# A minibinder at the sheet edge of acyl-CoA thioesterase

The starting design is a 68-residue minibinder that lays its first strand along a strand of its target, acyl-CoA thioesterase. None of these binders has been made or assayed; all structures and binding outcomes are computed.

Target sequence: MNTFTKNIVVTQNNLDQLNHVNNVQYVQWVQDIAEQHWYKETTEAIRSTYFWVMINHYIEYKKEAKLGETIIVTTYVKETKGVKSTRIVEFSNLEDTLLAKSTTQWCFIDAKSKRPIRIPKDIAQIFS

Starting design: EKEFVFSVKGKYFERYGGNEFFAVNVESEEEKQEVIEILEGLIEYFKEGDDDDELIEFAKEIKDKLLS

Predicted complex (target, then binder):
């Protein structure tokens, strides 16, 4: 299974008025890591031909994250079917405690027509 | 806790249960029209073949918000 991992250190800009990482920030990080994983595994030719839109997001918040904490962000594709892909993003601390878990659905789009298109097998296999 | 989110190129959020539609970083008519075109493509595709009523309804709501 193709898994991508990176570390993020919480800064002041990531916080809400209660000094915890705000919920919108988690959604942004989910988008960022999905894009980074896509870029790492694909060519410019593929990325000029196709793009993804997020059509559904489910997130479970387990524990708050605070200023200066290191968050380990790990992502992988759980399932690919037709024009849709399901991606998991997990946020953990350095003690391996789960902070948040995101499940997103993405629809695969042909860049020229702007319409959904079936995910090619070679692309699906990259993330399997 | 479930949040329904729609995002095209990182620009749109809709929060389930809050009834607020957060349009983030749609700054031009060109960006708005591109997003509307993509939403229309989703609606047409899922209405014709894979019939995903929840997705269709979300796409229509976002489109209506952008046009208001």
């Amino acid at each position: 299974m193709n898994t991508f991992t990176k570390n993020i250190v919480v800064t002041q800009n990531n916080l809400d008025q209660l000094n915890h990482v705000n919920n919108v920030q988690y959604v942004q990080w989910v988008q960022d890591i999905a894009e980074q994983h896509w870029y790492k595994e694909t060519t410019e030719a593929i990325r000029s031909t196709y793009f993804w839109v997020m059509i559904n997001h489910y997130i479970e918040y387990k524990k708050e994250a605070k200023l200066g904490e290191t968050i380990i962000v790990t992502t992988y594709v759980k399932e690919t079917k037709g024009v849709k892909s399901t991606r998991i993003v997990e946020f953990s601390n350095l003690e391996d405690t789960l902070l948040a878990k995101s499940t997103t659905q993405w629809c695969f789009i042909d860049a020229k027509s702007k319409r959904p298109i079936r995910i090619p097998k070679d692309i699906a296999q990259i993330f399997s | 806790e479930k949040e329904f989110v729609f995002s095209v190129k990182g620009k749109y959020f809709e929060r389930y249960g809050g009834n607020e539609f957060f349009a983030v970083n749609v700054e031009s008519e060109e960006e708005k029209q591109e997003v509307i075109e993509i939403l229309e493509g989703l609606i047409e595709y899922f209405k014709e073949g894979d019939d995903d009523d929840e997705l269709i309804e979300f796409a229509k709501e976002i489109k209506d918000k952008l046009l208001s």

Binder E1, V5 and S7 make backbone hydrogen bonds with target I59, N56 and M54. The binder's first helix covers target F51, V83, C107 and P116, and its acidic side chains meet target K114 and R115. The second helix reaches target I55. Each design is built on the best so far, called the reference.

## The strand pairing and the helices beside it

The first design swaps F to W at position 6, L to V at position 42 and L to I at position 55. Binder F6 and L55 rest on target I55, and L42 on target C107. Against the starting reference, predicted binding is worse. W6 adds target V53 and a hydrogen bond to the target I55 backbone, but V42 only grazes target I109 and P116, and binder V5 loses its backbone bond. Looser helix packing or disturbed strand pairing could be responsible.

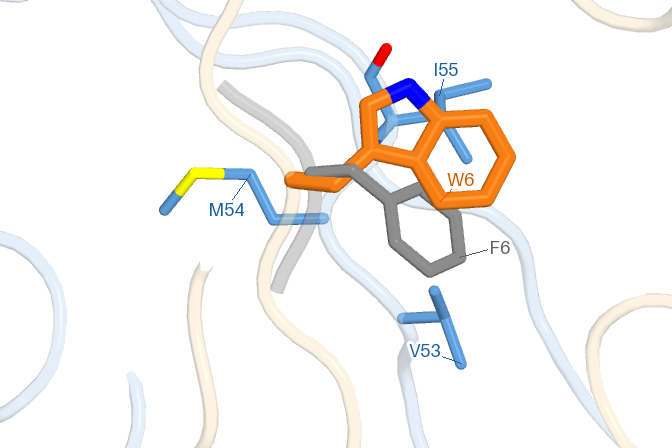
F to W at position 6 beside target V53, M54 and I55, with the old side chain gray, the new one orange and target residues blue. Dashes in these pictures mark polar contacts in a single prediction; some don't hold up in repeat predictions, and the text doesn't count them.

Binder I38 lies against target F51 and K114. Once I to W at position 38 is made, binding is expected to fall far below the reference. The binder has no reliable placement, so contacts cannot explain the loss, though the indole may be too bulky here.

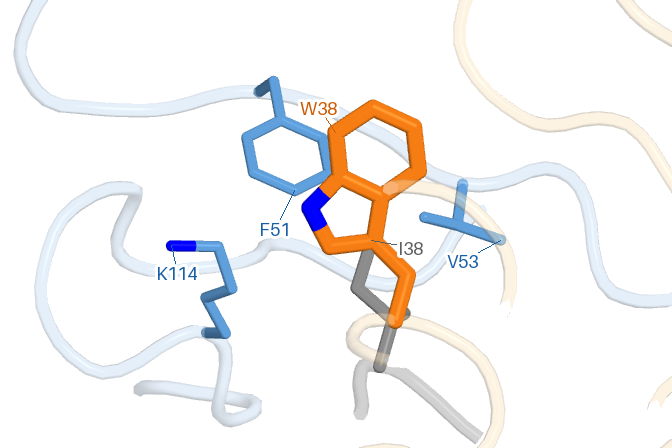
I to W at position 38, with target F51, V53 and K114.

Next come K to F at position 2, F to T at position 22 and A to F at position 59. Of the old residues, only K2 holds a contact, with target Y58. When these swaps enter the reference, predicted binding improves, and all three are carried forward. F59 reaches target I55, F2 brushes target H57 and Y58, and T22 stays off the interface. Added hydrophobic cover on target I55 is a plausible reason, but no swap is isolated.

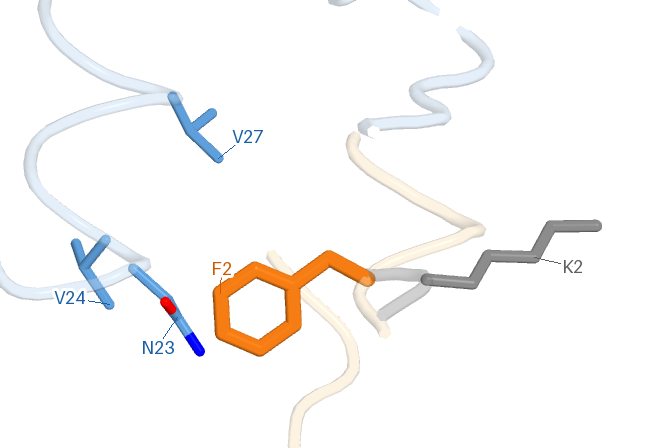
K to F at position 2 near target N23, V24 and V27, with the old binder laid onto the new pose.

Binder E1 now only skims target N23 and Y61. Where E to S at position 1 is made, modelled affinity is about preserved, and the reference stays. S1 forms a backbone bond with target I59, which seems to be worth little at the end of the chain.

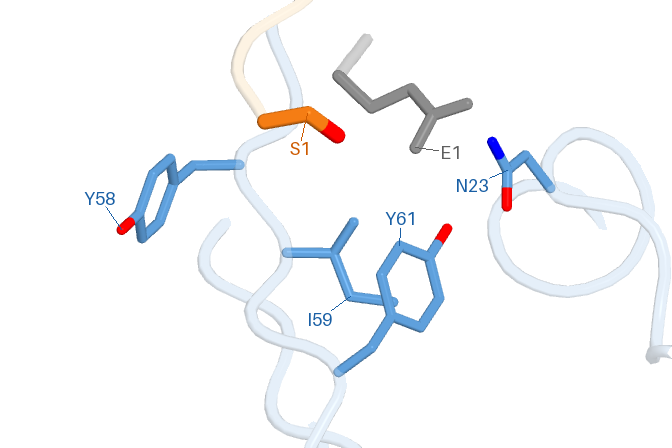
E to S at position 1, with target N23, Y58, I59 and Y61.

Another design combines V to M at position 5, L to F at position 42 and F to Y at position 46. V5 sits on target M54 and H57, L42 on target C107, and F46 on target K84. Compared with the reference, the prediction is far worse. All three gain interactions: M5 reaches target V27, F42 spreads over target V53, I55, I109 and P116, and Y46 hydrogen-bonds to target K84. Binder L55 leaves target I55, perhaps through crowding, but the contacts do not explain so large a drop.

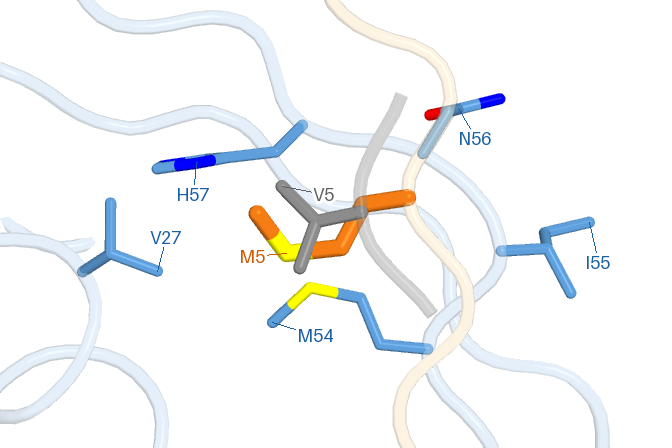
V to M at position 5, with target V27 and M54 through H57.

## The target helix and the basic patch

The next swaps are E to Y at position 14, I to V at position 43 and E to D at position 44. E14 grazes target V24, I43 has no lasting contact, and E44 forms a salt bridge with target R115. Once they are made, binding is expected to increase, and this design becomes the reference. Y14 settles on target V24, D44 keeps the bridge, and V43 stays clear. Binder Y12 also gains a hydrogen bond to target Q28 and contact with target Q31. Fuller cover of the target helix may explain the shared gain.

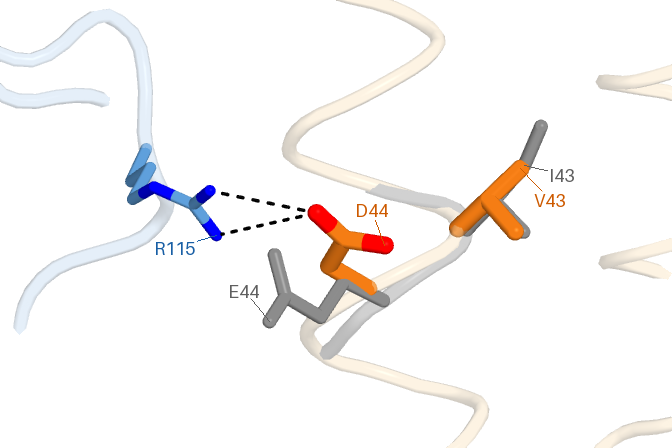
E to D at position 44 and I to V at position 43, with target R115.

F to M at position 6, Y to F at position 14 and I to M at position 38 come together. F6 covers target V53 and I55, Y14 target V24, and I38 target F51 and K114. When they are introduced, predicted binding declines sharply. F14 keeps its contact, but M6 loses target I55 and M38 trades target K114 for V53. Flexible methionines may fill these spaces less well than a ring and a branched side chain.

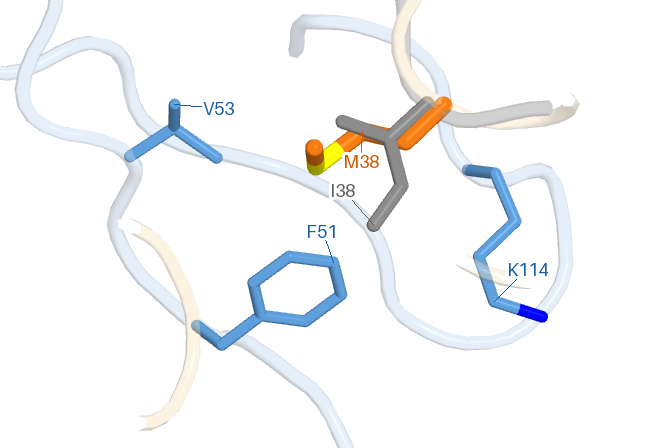
I to M at position 38, with target F51, V53 and K114.

Binder S7 touches target M54 and hydrogen-bonds to target Q31. With S to A at position 7, computed affinity is roughly preserved, and the reference keeps serine. A7 retains the packing and the backbone bond to target M54, suggesting that the hydroxyl adds little.

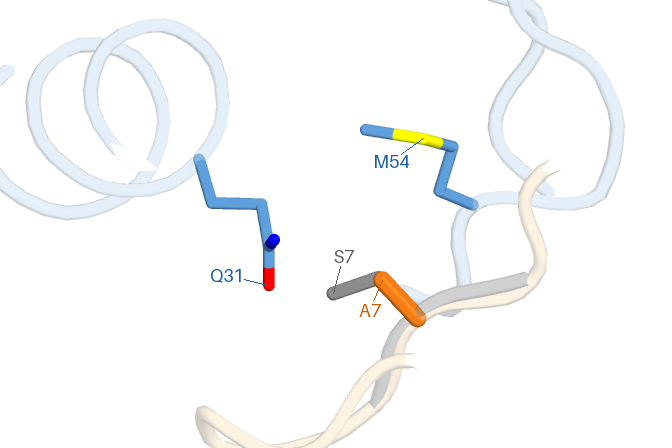
S to A at position 7, with target Q31 and M54.

The following design swaps F to Q at position 6, G to A at position 10 and L to I at position 55. F6 lies on target V53 and I55, G10 brushes target Q31, and L55 meets target I55. Its predicted binding is far worse than the reference's. No dependable complex emerges to inspect. A polar amide may suit the hydrophobic strand poorly, or the loop may need glycine's flexibility.

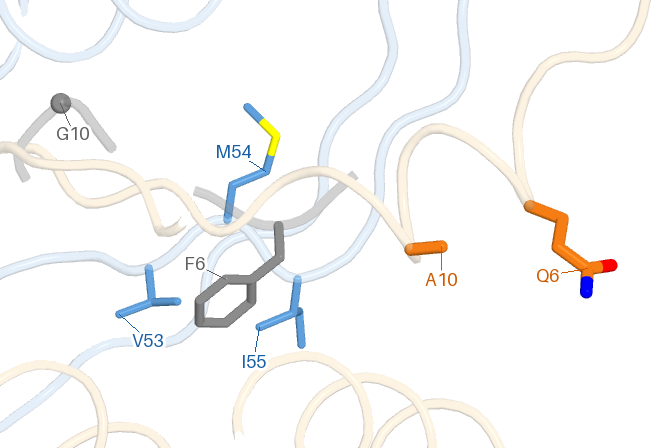
F to Q at position 6 and G to A at position 10, laid onto the earlier design's pose beside target V53, M54 and I55.

In the current reference, binder F2 rests on target N23, V24 and V27. Once F to M at position 2 is made, binding is expected to stay about level, so F2 remains. M2 touches the same three residues, which suggests that a suitably sized hydrophobic side chain can stand in for the ring.

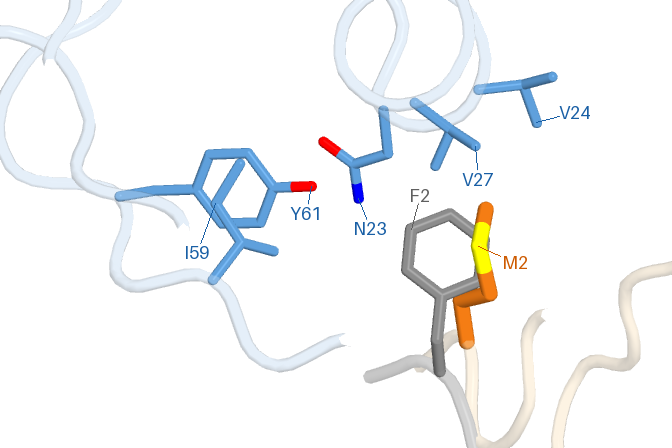
F to M at position 2, with target N23, V24, V27, I59 and Y61.

K to L at position 11, Y to A at position 16 and E to D at position 37 follow. K11 and Y16 lightly touch target Q31 and N23 respectively, and E37 lies along target K114. When these enter the reference, modelled binding declines steeply. L11 and A16 hold no contact, the shorter D37 scarcely reaches target K114, and binder F2 loses target V24 and V27. Several small losses may add up.

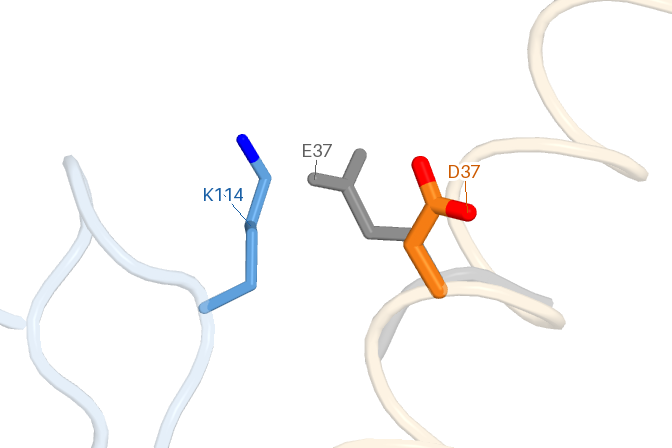
E to D at position 37, with target K114.

Another design makes F to T at position 2, K to L at position 9 and F to M at position 46. F2 covers the target helix, K9 touches target F51, and F46 spans target I55, K84 and C107. With these swaps, predicted affinity drops a long way. L9 keeps its contact, but T2 only grazes target N23 and M46 target I55. The likely cost is lost packing at two separate patches.

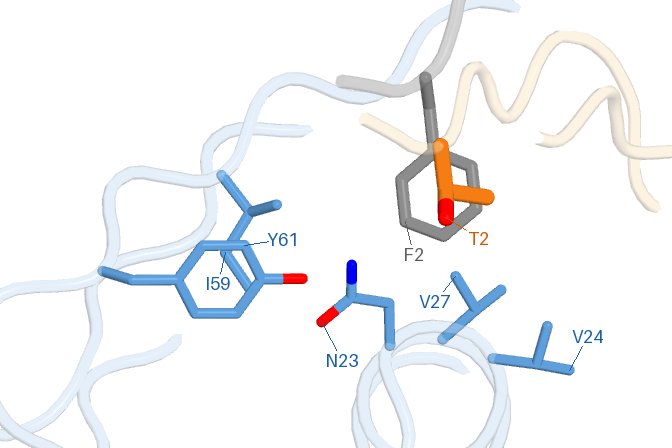
F to T at position 2, with target N23, V24, V27, I59 and Y61.

Next are V to Y at position 5, G to D at position 41 and F to L at position 59. V5 contacts target M54 and H57, G41 lies close to target K114 through P116, and F59 meets target I55. Against the reference, the computed result is far worse. Y5 exchanges target M54 for V27, L59 loses contact, and D41 skims target S113 through R115. Binder E37 and I38 both leave target K114, possibly because a side chain at position 41 displaces that segment.

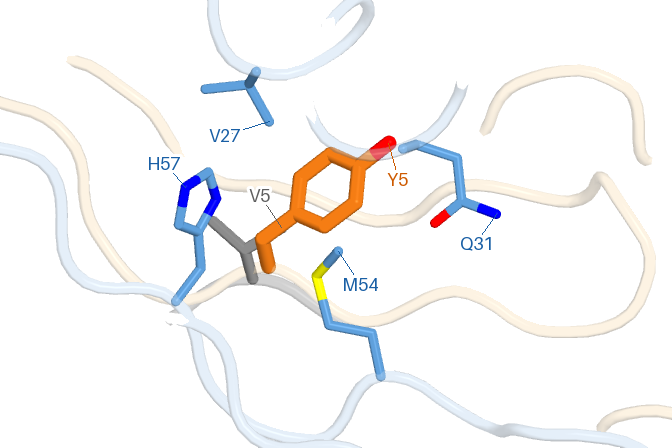
V to Y at position 5, with target V27, Q31, M54 and H57.

## The flanks of the hydrophobic face

Binder Y45 lies across target V83 and P116. Once Y to K at position 45 is made, binding is expected to decrease relative to the reference. K45 reaches both residues, but a thin, charged chain probably covers them less well than a ring, particularly near the positive target K84 and R115.

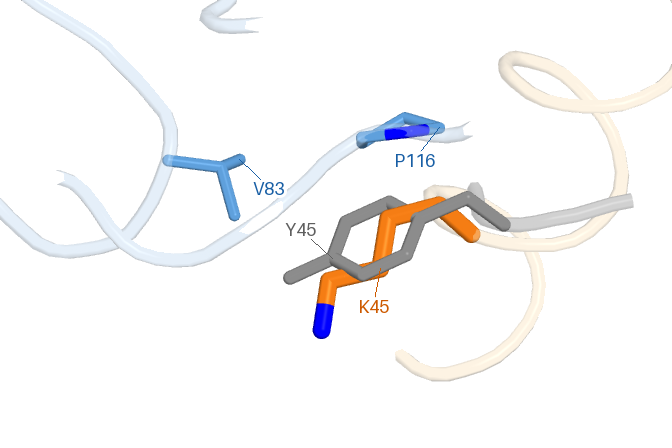
Y to K at position 45, with target V83 and P116.

E to A at position 1, F to Y at position 2 and Y to T at position 45 are combined. E1 has no stable contact, F2 sits on the target helix, and Y45 on target V83 and P116. When they are introduced, predicted binding declines. A1 gains a backbone bond to target I59, but Y2 moves to target Y58 and T45 loses target V83. The lost packing seems to outweigh the bond.

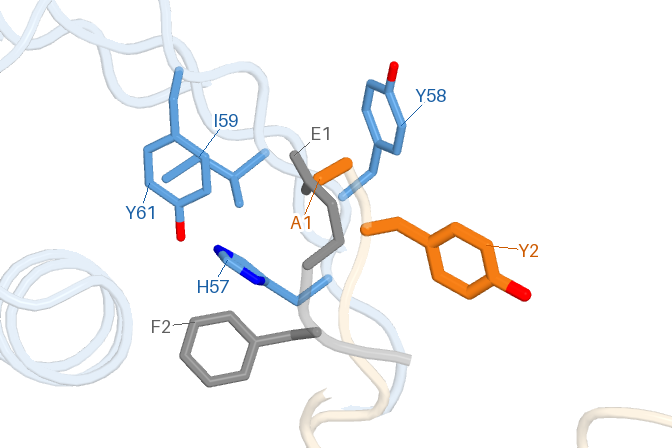
F to Y at position 2 and E to A at position 1 near target H57, Y58, I59 and Y61, with the old binder laid onto the new pose.

F to W at position 2 alone replaces the ring on target N23, V24 and V27. Where this swap is made, modelled affinity falls. W2 keeps only target N23, so the larger ring probably fits poorly against the two valines.

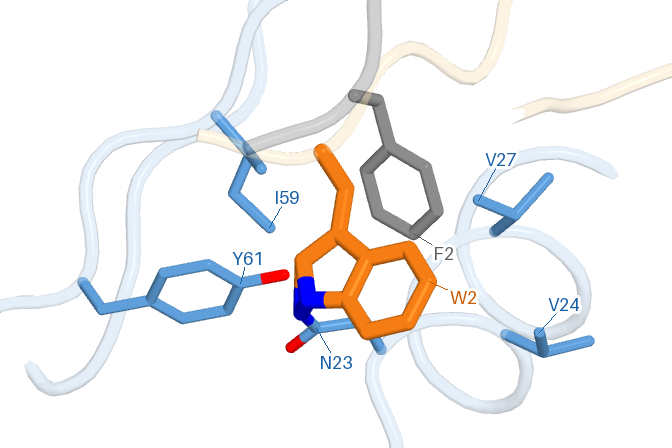
F to W at position 2, with target N23, V24, V27, I59 and Y61.

L to W at position 55 changes a residue that touches only target I55. The prediction is about equivalent to the reference, which stays. W55 adds target N56, K84 and Q105, but covering these polar residues apparently brings little benefit.

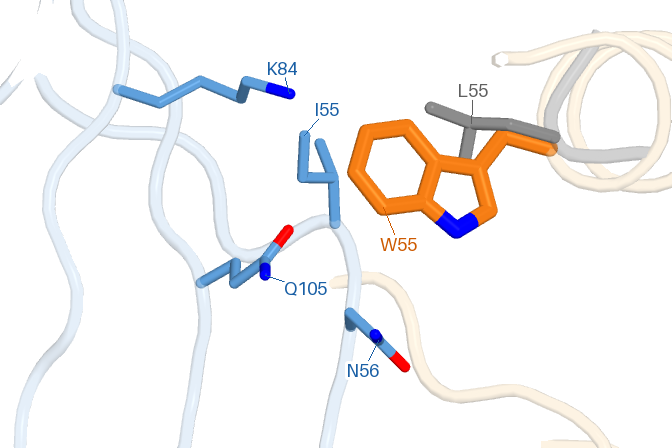
L to W at position 55, with target I55, N56, K84 and Q105.

Binder Y12 contacts target V24, V27 and Q31 and hydrogen-bonds to target Q28. Once Y to I at position 12 is made, binding is expected to increase, and the swap is carried forward. I12 gives up the hydrogen bond and fits against target V27, Q28 and Q31, while binder L42 gains target P116. A compact, branched side chain may let the binder seat better.

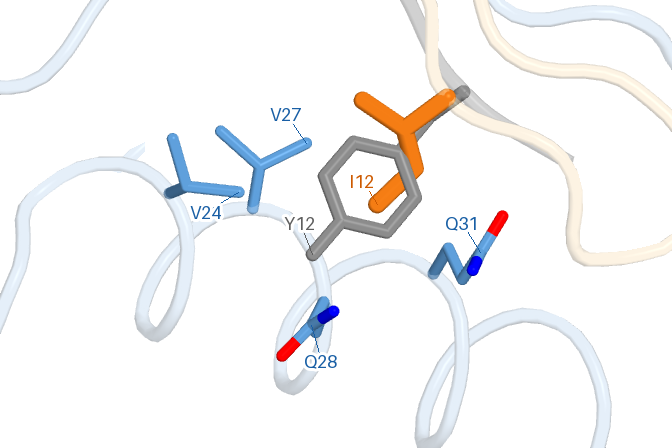
Y to I at position 12, with target V24, V27, Q28 and Q31.

V to A at position 24, L to H at position 42 and Y to L at position 45 come together. The binder's own V24 brushes target Q28, L42 sits on target V53, C107 and P116, and Y45 on target V83 and P116. When these enter the reference, predicted binding declines greatly. A24 loses contact, L45 loses target V83, and binder F46 leaves target C107. H42 keeps leucine's neighbours, but burying a polar ring among them is probably costly.

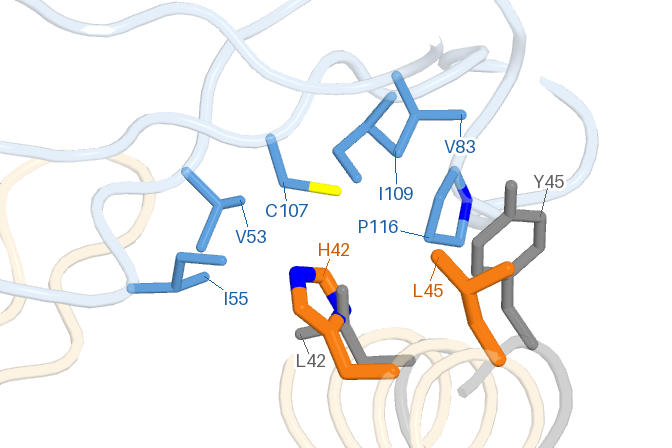
L to H at position 42 and Y to L at position 45, with target V53, I55, V83, C107, I109 and P116.

## The whole interface

The best design is the one that introduces I12, and it also carries F2, Y14, T22, V43, D44 and F59. It is predicted to bind far better than the start, with a confidently modelled interface.

Final design: EFEFVFSVKGKIFYRYGGNEFTAVNVESEEEKQEVIEILEGLVDYFKEGDDDDELIEFFKEIKDKLLS

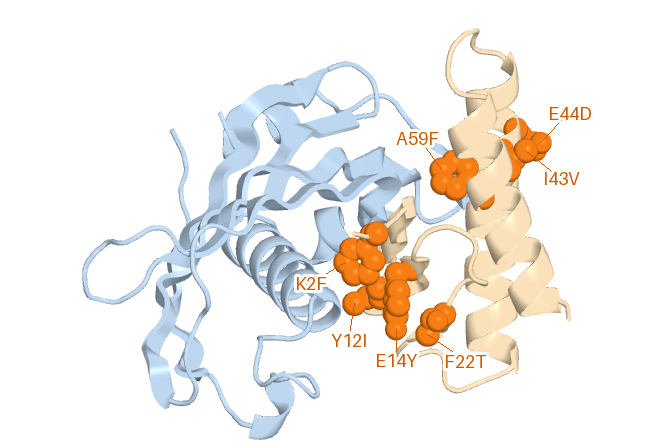
The final complex, with the target pale blue, the binder pale orange and side chains that differ from the start as orange spheres.

The predictions favor a binder strand paired at target M54, with a small residue, serine or alanine, at position 7. Around it, binder F4, F6, V8, I38, L42, F46 and F59 cover the hydrophobic face formed by target F51, V53, I55 and C107. Against the target helix, they favor phenylalanine or methionine at position 2 and isoleucine at position 12, with Y14 supported only as part of a combined swap. On the other flank, binder Y45 supplies a ring for target V83 and P116, while acidic E34, E37 and D44 meet target K114 and R115.

The predictions disfavor tryptophan at positions 2 and 38 and lysine at position 45. Less directly, combined swaps argue against polar residues at positions 6 and 42, larger ones at positions 5 and 41, and replacing F46. Overall, they favor side chains that match the size and polarity of each patch over those that simply touch more of the target.